# Side-chain changes in a nanobody against a bacterial DUF3791 protein

The surface covered by this nanobody was a mostly helical face of a bacterial DUF3791 domain-containing protein. It mixed acidic side chains and lysines with a phenylalanine, a leucine and a pair of neighboring tyrosines.

Target sequence: MGSKYTYHGIDITLDVYEKICSVVELMAEKENKTFDECYFLFSSSEVYELLQNEESLMWSESAEYLLDEYYRRQEPILA

Starting nanobody: QVQLQESGGGLVQAGGSLRLSCAASGTTLSIYSMGWYRQAPGKQREWVAGIGPKGGTNYADFVKGRFTISRDNAKNTVFLQMNSLKPEDTAVYYCNRVVASRLEDEGPWGKGTQVTVSS

In silico complex, binder last:
């Protein structure tokens, strides 16, 4: 299996996957929800998209920072 | 006001199939992440499956490979196709929005639809 994510020639695929898992685990603990539900929520978010964009450098941030960004970016519910 | 109506439940033998429907009035479901939840007697309501506004889906481990969530936005309806049913799937099934706790959980719950799976 080849590299899925690279940053200036460095393979960061494992870093991206581990970060996604860490954020979802933290969300599951904070929300008292299953991993699968939180993965569903997180994988539908802008932060998740940015994590997969190598140039965003989001993959280098802490899971706590990323989860805070997730909550900060939530759109208000409109009627 | 928002109302959710679940239907399609019933009594079925193990290994059988059912298709649940969730119709909404007073809101447009297409803009929300929607999900199915279930609650057996004496247990907490648990998330079963979710579908996002762009069609992304995910499932609880206990139903992966057996259940399929889908939506028909023109009919303002969400579905749950349940195959290979087991007695442990016996529960009242509900639909609702799937939200993080930071957002207000303001969606009403419907009455649900009973699924009973006999061995």
């Amino acid at each position: 299996m080849g590299s899925k994510y690279t940053y200036h020639g460095i393979d960061i695929t494992l870093d991206v996957y581990e970060k996604i898992c860490s954020v979802v685990e933290l969300m599951a603990e904070k929300e008292n929800k299953t991993f699968d539900e939180c993965y569903f929520l997180f994988s539908s978010s802008e932060v998740y998209e940015l994590l997969q964009n190598e140039e965003s450098l989001m993959w280098s941030e802490s899971a706590e920072y990323l989860l805070d960004e997730y909550y900060r970016r939530q759109e208000p519910i409109l009627a | 006001q928002v109302q959710l109506q679940e239907s399609g439940g019933g009594l079925v033998q193990a290994g059988g199939s059912l298709r649940l429907s969730c119709a909404a009035s007073g809101t447009t479901l297409s803009i929300y992440s929607m999900g199915w939840y279930r609650q057996a007697p004496g247990k907490q309501r648990e998330w079963v499956a979710g579908i996002g506004p762009k069609g992304g889906t995910n499932y609880a481990d206990f139903v992966k490979g057996r259940f399929t969530i889908s939506r028909d936005n023109a009919k303002n309806t969400v579905f749950l196709q349940m195959n290979s049913l087991k007695p442990e799937d016996t529960a009242v099934y509900y639909c609702n929005r799937v939200v993080a706790s930071r957002l207000e959980d303001e969606g009403p719950w419907g009455k649900g639809t009973q699924v009973t799976v006999s061995s």

All structures and binding outcomes here were computed, and none was measured. Residues are numbered sequentially along each chain, without an antibody numbering scheme. Each candidate was made from the running best and compared with it.

## G50S and Y59L

With G50S and Y59L introduced, binding was predicted to weaken greatly. In the starting binder these CDR2 residues lay at the fringe of contact, G50 beside target F40 and Y59 beside target D36. The candidate could not be placed reliably on the target. A serine may have crowded F40, but its effect could not be separated from the loss of the tyrosine.

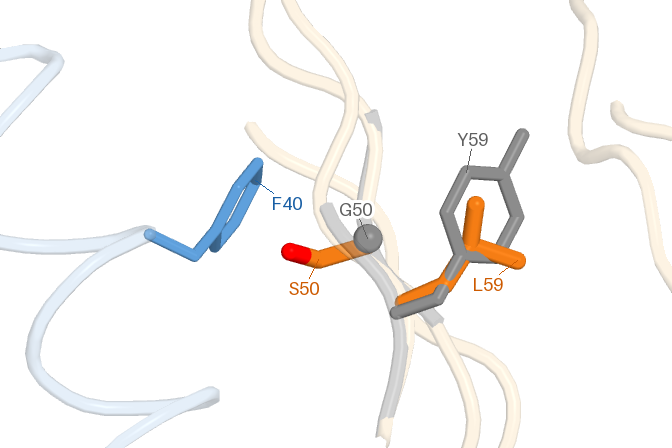
G50S and Y59L overlaid on the earlier pose near target F40, with old side chains gray, new ones orange and target residues blue. Dashes in these pictures mark polar contacts in a single prediction; some don't hold up in repeat predictions, and the text doesn't count them.

## A100N

A100N in CDR3 gave a likely better binder than the running best. The alanine had only brushed target E31, K33, L41, Y70 and Y71. The asparagine hydrogen-bonded to Y70 and lay against both tyrosines, suggesting that its longer, polar side chain reached partners a methyl group could not. A100N was carried forward.

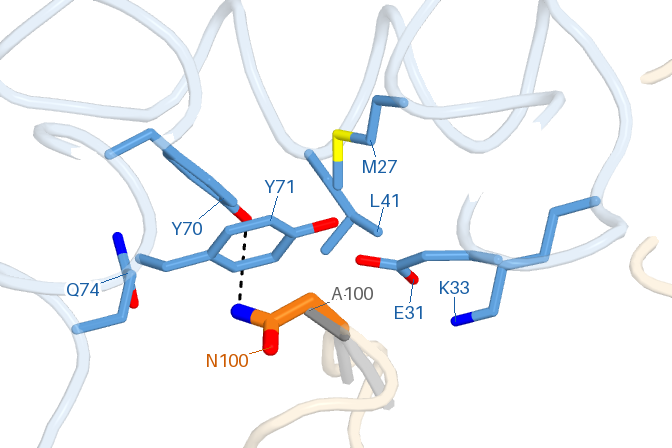
A100N among target E31, K33, L41, Y70 and Y71.

## N100G and S101P

Against this target, N100G with S101P was modelled as strongly unfavorable. Binder N100 had engaged the target tyrosines, while the backbone of S101 had hydrogen-bonded to target E31. No dependable arrangement emerged afterwards. Glycine removes the side-chain amide, and proline restricts the backbone and lacks its NH, so either could have disrupted this part of CDR3.

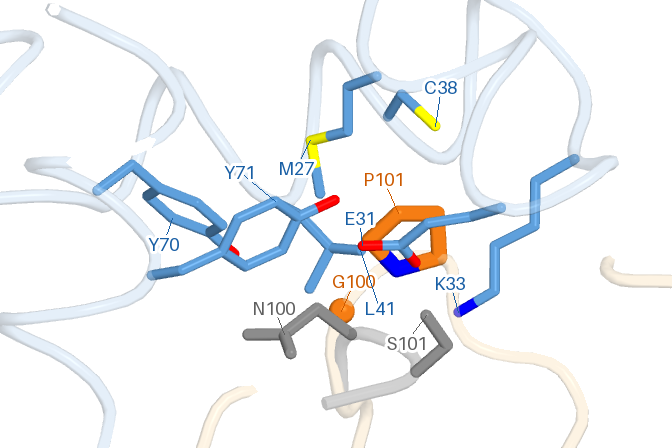
N100G and S101P overlaid on the earlier pose near target E31, K33, Y70 and Y71.

## V98F

Swapping in V98F left a much weaker predicted binder. This CDR3 valine had nestled against target E37, F40 and L41, whereas the phenylalanine version found no convincing fit. Both side chains are hydrophobic, so the likelier difficulty was the size and shape of the ring.

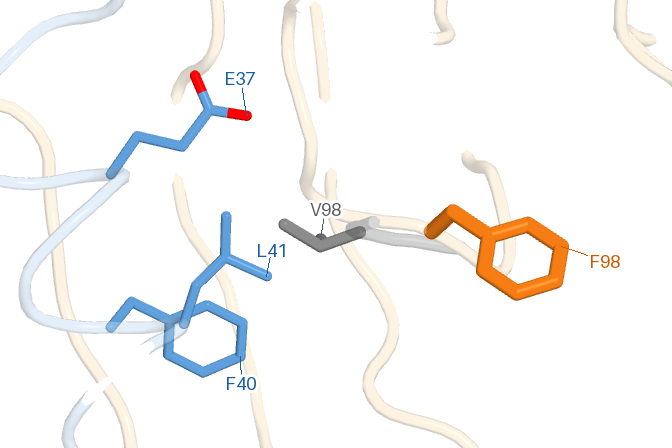
V98F overlaid on the earlier pose beside target E37, F40 and L41.

## T57S and S101Y

When T57S and S101Y were introduced, binding was expected to weaken. Binder position 57, in CDR2, grazed target F40 with either residue. Y101 kept the backbone hydrogen bond to target E31 and rested against K30, E31 and Y71, but binder N100 lost its packing against target Y70. The ring may have gained its contacts at its neighbor's expense, although T57S could also have contributed.

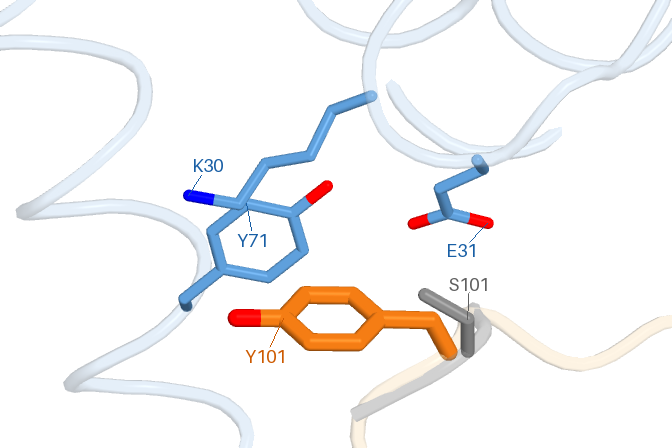
S101Y beside target K30, E31 and Y71.

## V99G and L103V

V99G and L103V, both in CDR3, made a likely far poorer binder than the running best. V99 had formed a backbone hydrogen bond to target K33, and L103 had skimmed target Q74, E75 and P76. The candidate's position on the target was uncertain. Glycine can make the same backbone bond but may have loosened the loop, and the shorter side chain at 103 may have mattered too.

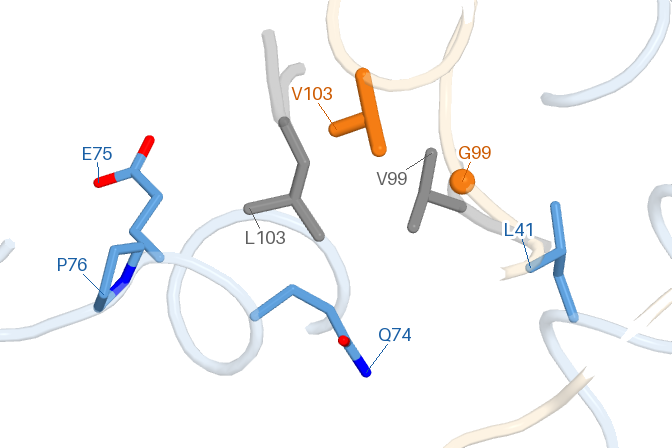
V99G and L103V overlaid on the earlier pose near target L41, Q74, E75 and P76.

## V98D

For this target, V98D was computed to be highly unfavorable, and no reliable complex was obtained. In the valine's place, aspartate would have put a negative charge beside target E37 and against the nonpolar F40 and L41. Repulsion and the cost of stripping water from a carboxylate were both plausible causes.

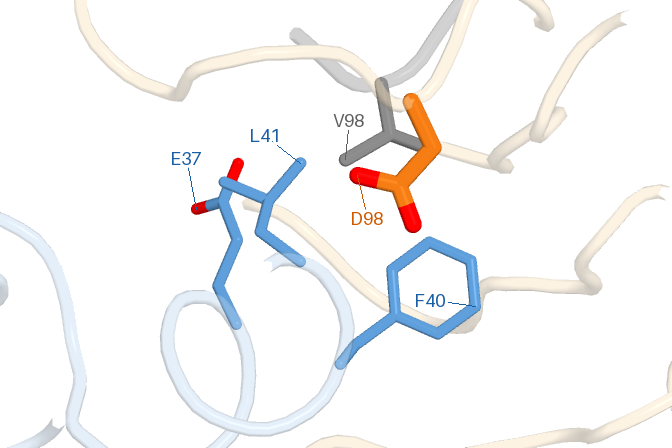
V98D overlaid on the earlier pose beside target E37, F40 and L41.

## S101I and R102V

With S101I and R102V swapped in, the binder ended up far weaker in the prediction. S101 had bonded through its backbone to target E31, and its CDR3 neighbor R102 had leaned on target Y71, despite lying near the like-charged target K30. The candidate had no trustworthy placement. Any relief from charge repulsion was apparently outweighed, perhaps because two branched, nonpolar side chains suited this partly charged patch poorly.

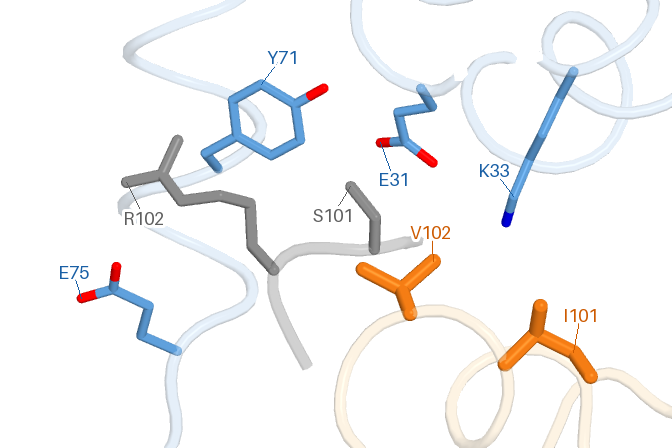
S101I and R102V overlaid on the earlier pose near target E31, K33, Y71 and E75.

## N100A and S101G

Introducing N100A and S101G was predicted to weaken binding. Binder A100 still touched target Y70 but lacked the hydrogen bond to it and the packing against Y71. G101 kept only the backbone bond to target E31. This fitted the earlier benefit of asparagine, though the two changes were not separated here.

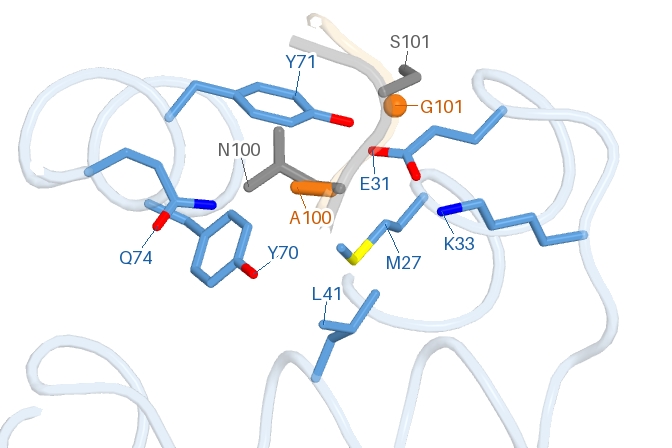
N100A and S101G among target E31, K33, Y70 and Y71.

## V98Y

V98Y gave a likely poorer binder than the running best. The tyrosine kept contact with target F40 and L41 and hydrogen-bonded to E37, but the binder shifted. Its V99 lost the bond to target K33, and its N100 lost both bond and packing to target Y70. The hydroxyl may explain why tyrosine fared less badly than phenylalanine, yet making room for the ring apparently cost more than the new bond returned.

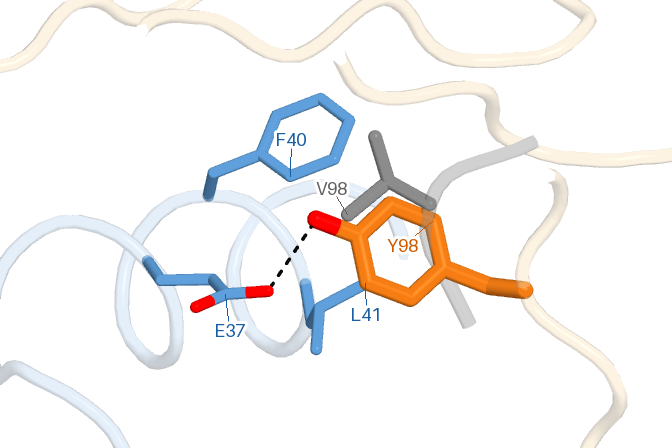
V98Y beside target E37, F40 and L41.

## G52A and N58G

Together, G52A and N58G in CDR2 were modelled as favorable. Binder G52 had hardly reached target F40, whereas the alanine's methyl group sat against it. N58 had packed against F40 and hydrogen-bonded to the backbone of target D36, and glycine retained only a glancing contact with F40. The new nonpolar contact may have outweighed those losses, but the contacts alone did not explain the gain, and neither change was tried separately. Both were carried forward alongside A100N.

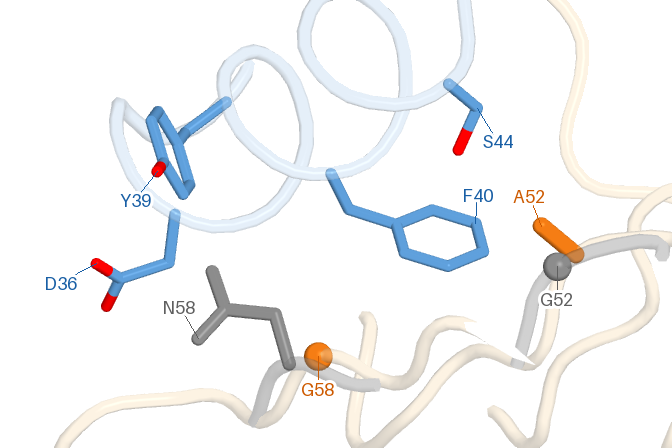
G52A and N58G near target D36, Y39, F40 and S44.

## S101G

Swapping in S101G alone produced a much weaker predicted binder. In the running best, the serine held target E31 through both backbone and side-chain hydrogen bonds. With glycine the binder moved, and the backbone at 101 bonded to target Y70 instead. Binder V98 came away from target E37 and F40, and binder V99 lost its bond to target K33. The serine probably helped position the whole loop, through its hydroxyl, its less flexible backbone or both.

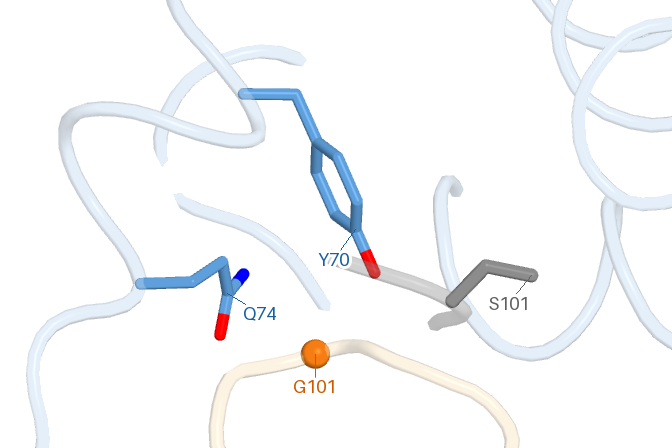
S101G near target Y70 and Q74, with the previous binder overlaid on the new pose.

## G50T

When G50T was introduced, binding was expected to weaken sharply. The glycine had only just reached target F40, and the threonine version could not be positioned with confidence. Taken with the earlier candidate containing G50S, this suggested that position 50 had little room for a side chain, or needed a backbone shape that glycine adopts easily.

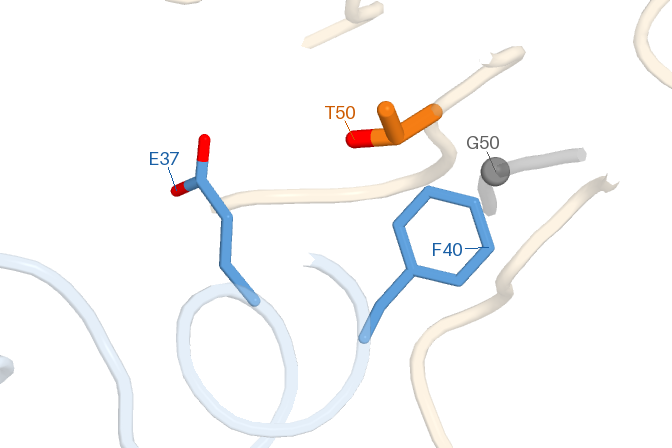
G50T overlaid on the earlier pose beside target E37 and F40.

## V99I

V99I left the binder likely on par with the running best. Isoleucine made the same backbone hydrogen bond to target K33 as valine, and its extra carbon gained no new contact. A bond made by the backbone can plausibly survive an exchange between such similar side chains. The running best kept its valine.

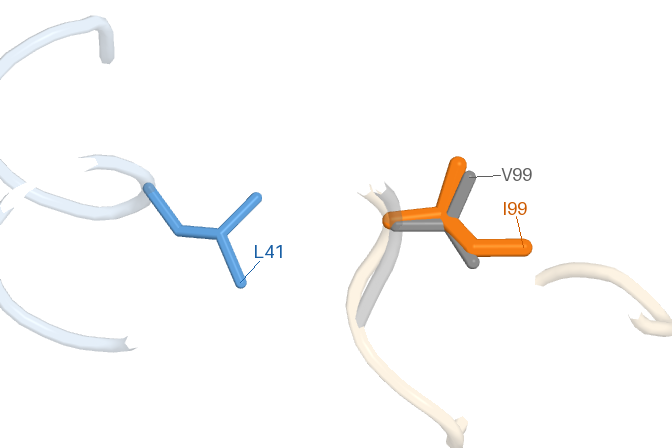
V99I beside target L41.

## S101T

Against this target, S101T was computed to be favorable. Threonine kept both of the serine's hydrogen bonds to target E31, while its packing moved from E31 to target K33. Binder N100 gained a hydrogen bond to E31, and both it and binder R102 now rested against that glutamate. The added methyl group may have steadied the loop while preserving the useful hydroxyl. S101T was carried forward.

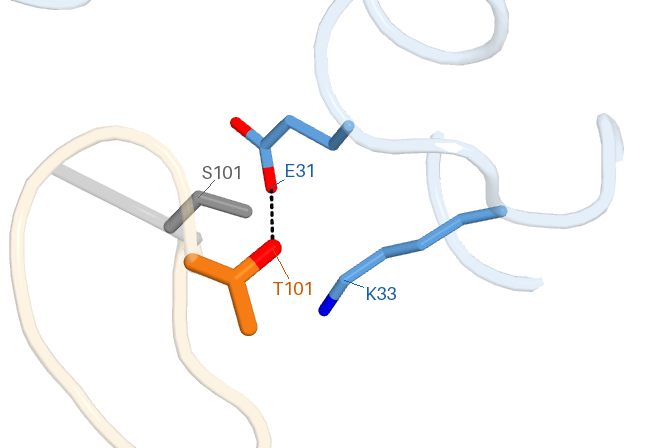
S101T beside target E31 and K33.

## V99R and L103I

With V99R and L103I swapped in, the modelled binder ended up weaker. Arginine preserved the backbone bond to target K33. Binder L103 had by now settled against target Y71 and Q74, but isoleucine made no consistent contact. That lost packing was a plausible cause, although a new positive charge near K33 could also have contributed.

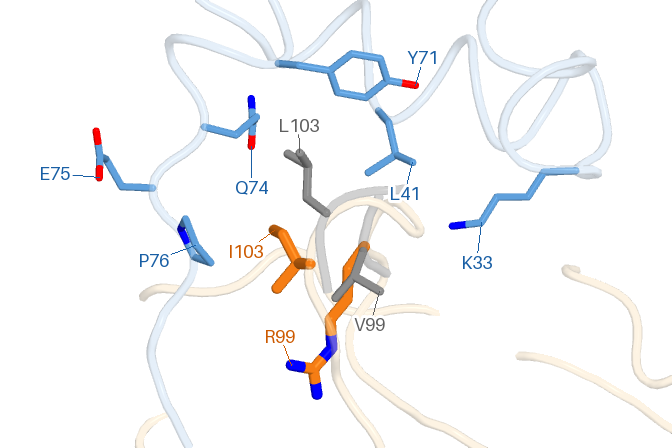
V99R and L103I near target K33, L41, Y71 and Q74.

## The final design and what this target wants

The best design overall carried G52A, N58G, A100N and S101T. It was predicted to bind far better than the starting nanobody, with moderate confidence in its modelled interface.

Final nanobody: QVQLQESGGGLVQAGGSLRLSCAASGTTLSIYSMGWYRQAPGKQREWVAGIAPKGGTGYADFVKGRFTISRDNAKNTVFLQMNSLKPEDTAVYYCNRVVNTRLEDEGPWGKGTQVTVSS

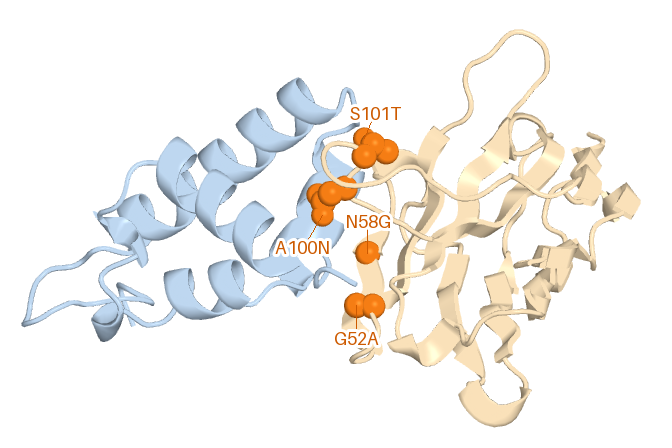
The final complex, with the target pale blue, the binder pale orange and the side chains that differ from the start as orange spheres.

Around target F40, the predictions favored compact binder residues: glycine at 50, alanine at 52 paired with glycine at 58, and valine at 98, which also covered target E37 and L41. Aromatic rings or aspartate at 98 and threonine at 50 were disfavored. Binder S33 and the framework residues Y37, W47 and D61 completed the contacts with target D36, E37 and F40, but were never varied.

Around target E31, K33, Y70 and Y71, the predictions favored a CDR3 that offered hydrogen bonds from short polar side chains: asparagine at 100 and a small hydroxyl-bearing residue at 101, preferably threonine. Valine or isoleucine served at 99, while R102 and L103 supplied packing against target Y71. Glycine at 101 was one to avoid, and the paired changes that put glycine at 99 or 100, put proline or a bulky residue at 101, or replaced R102 or L103 were all predicted to bind less well.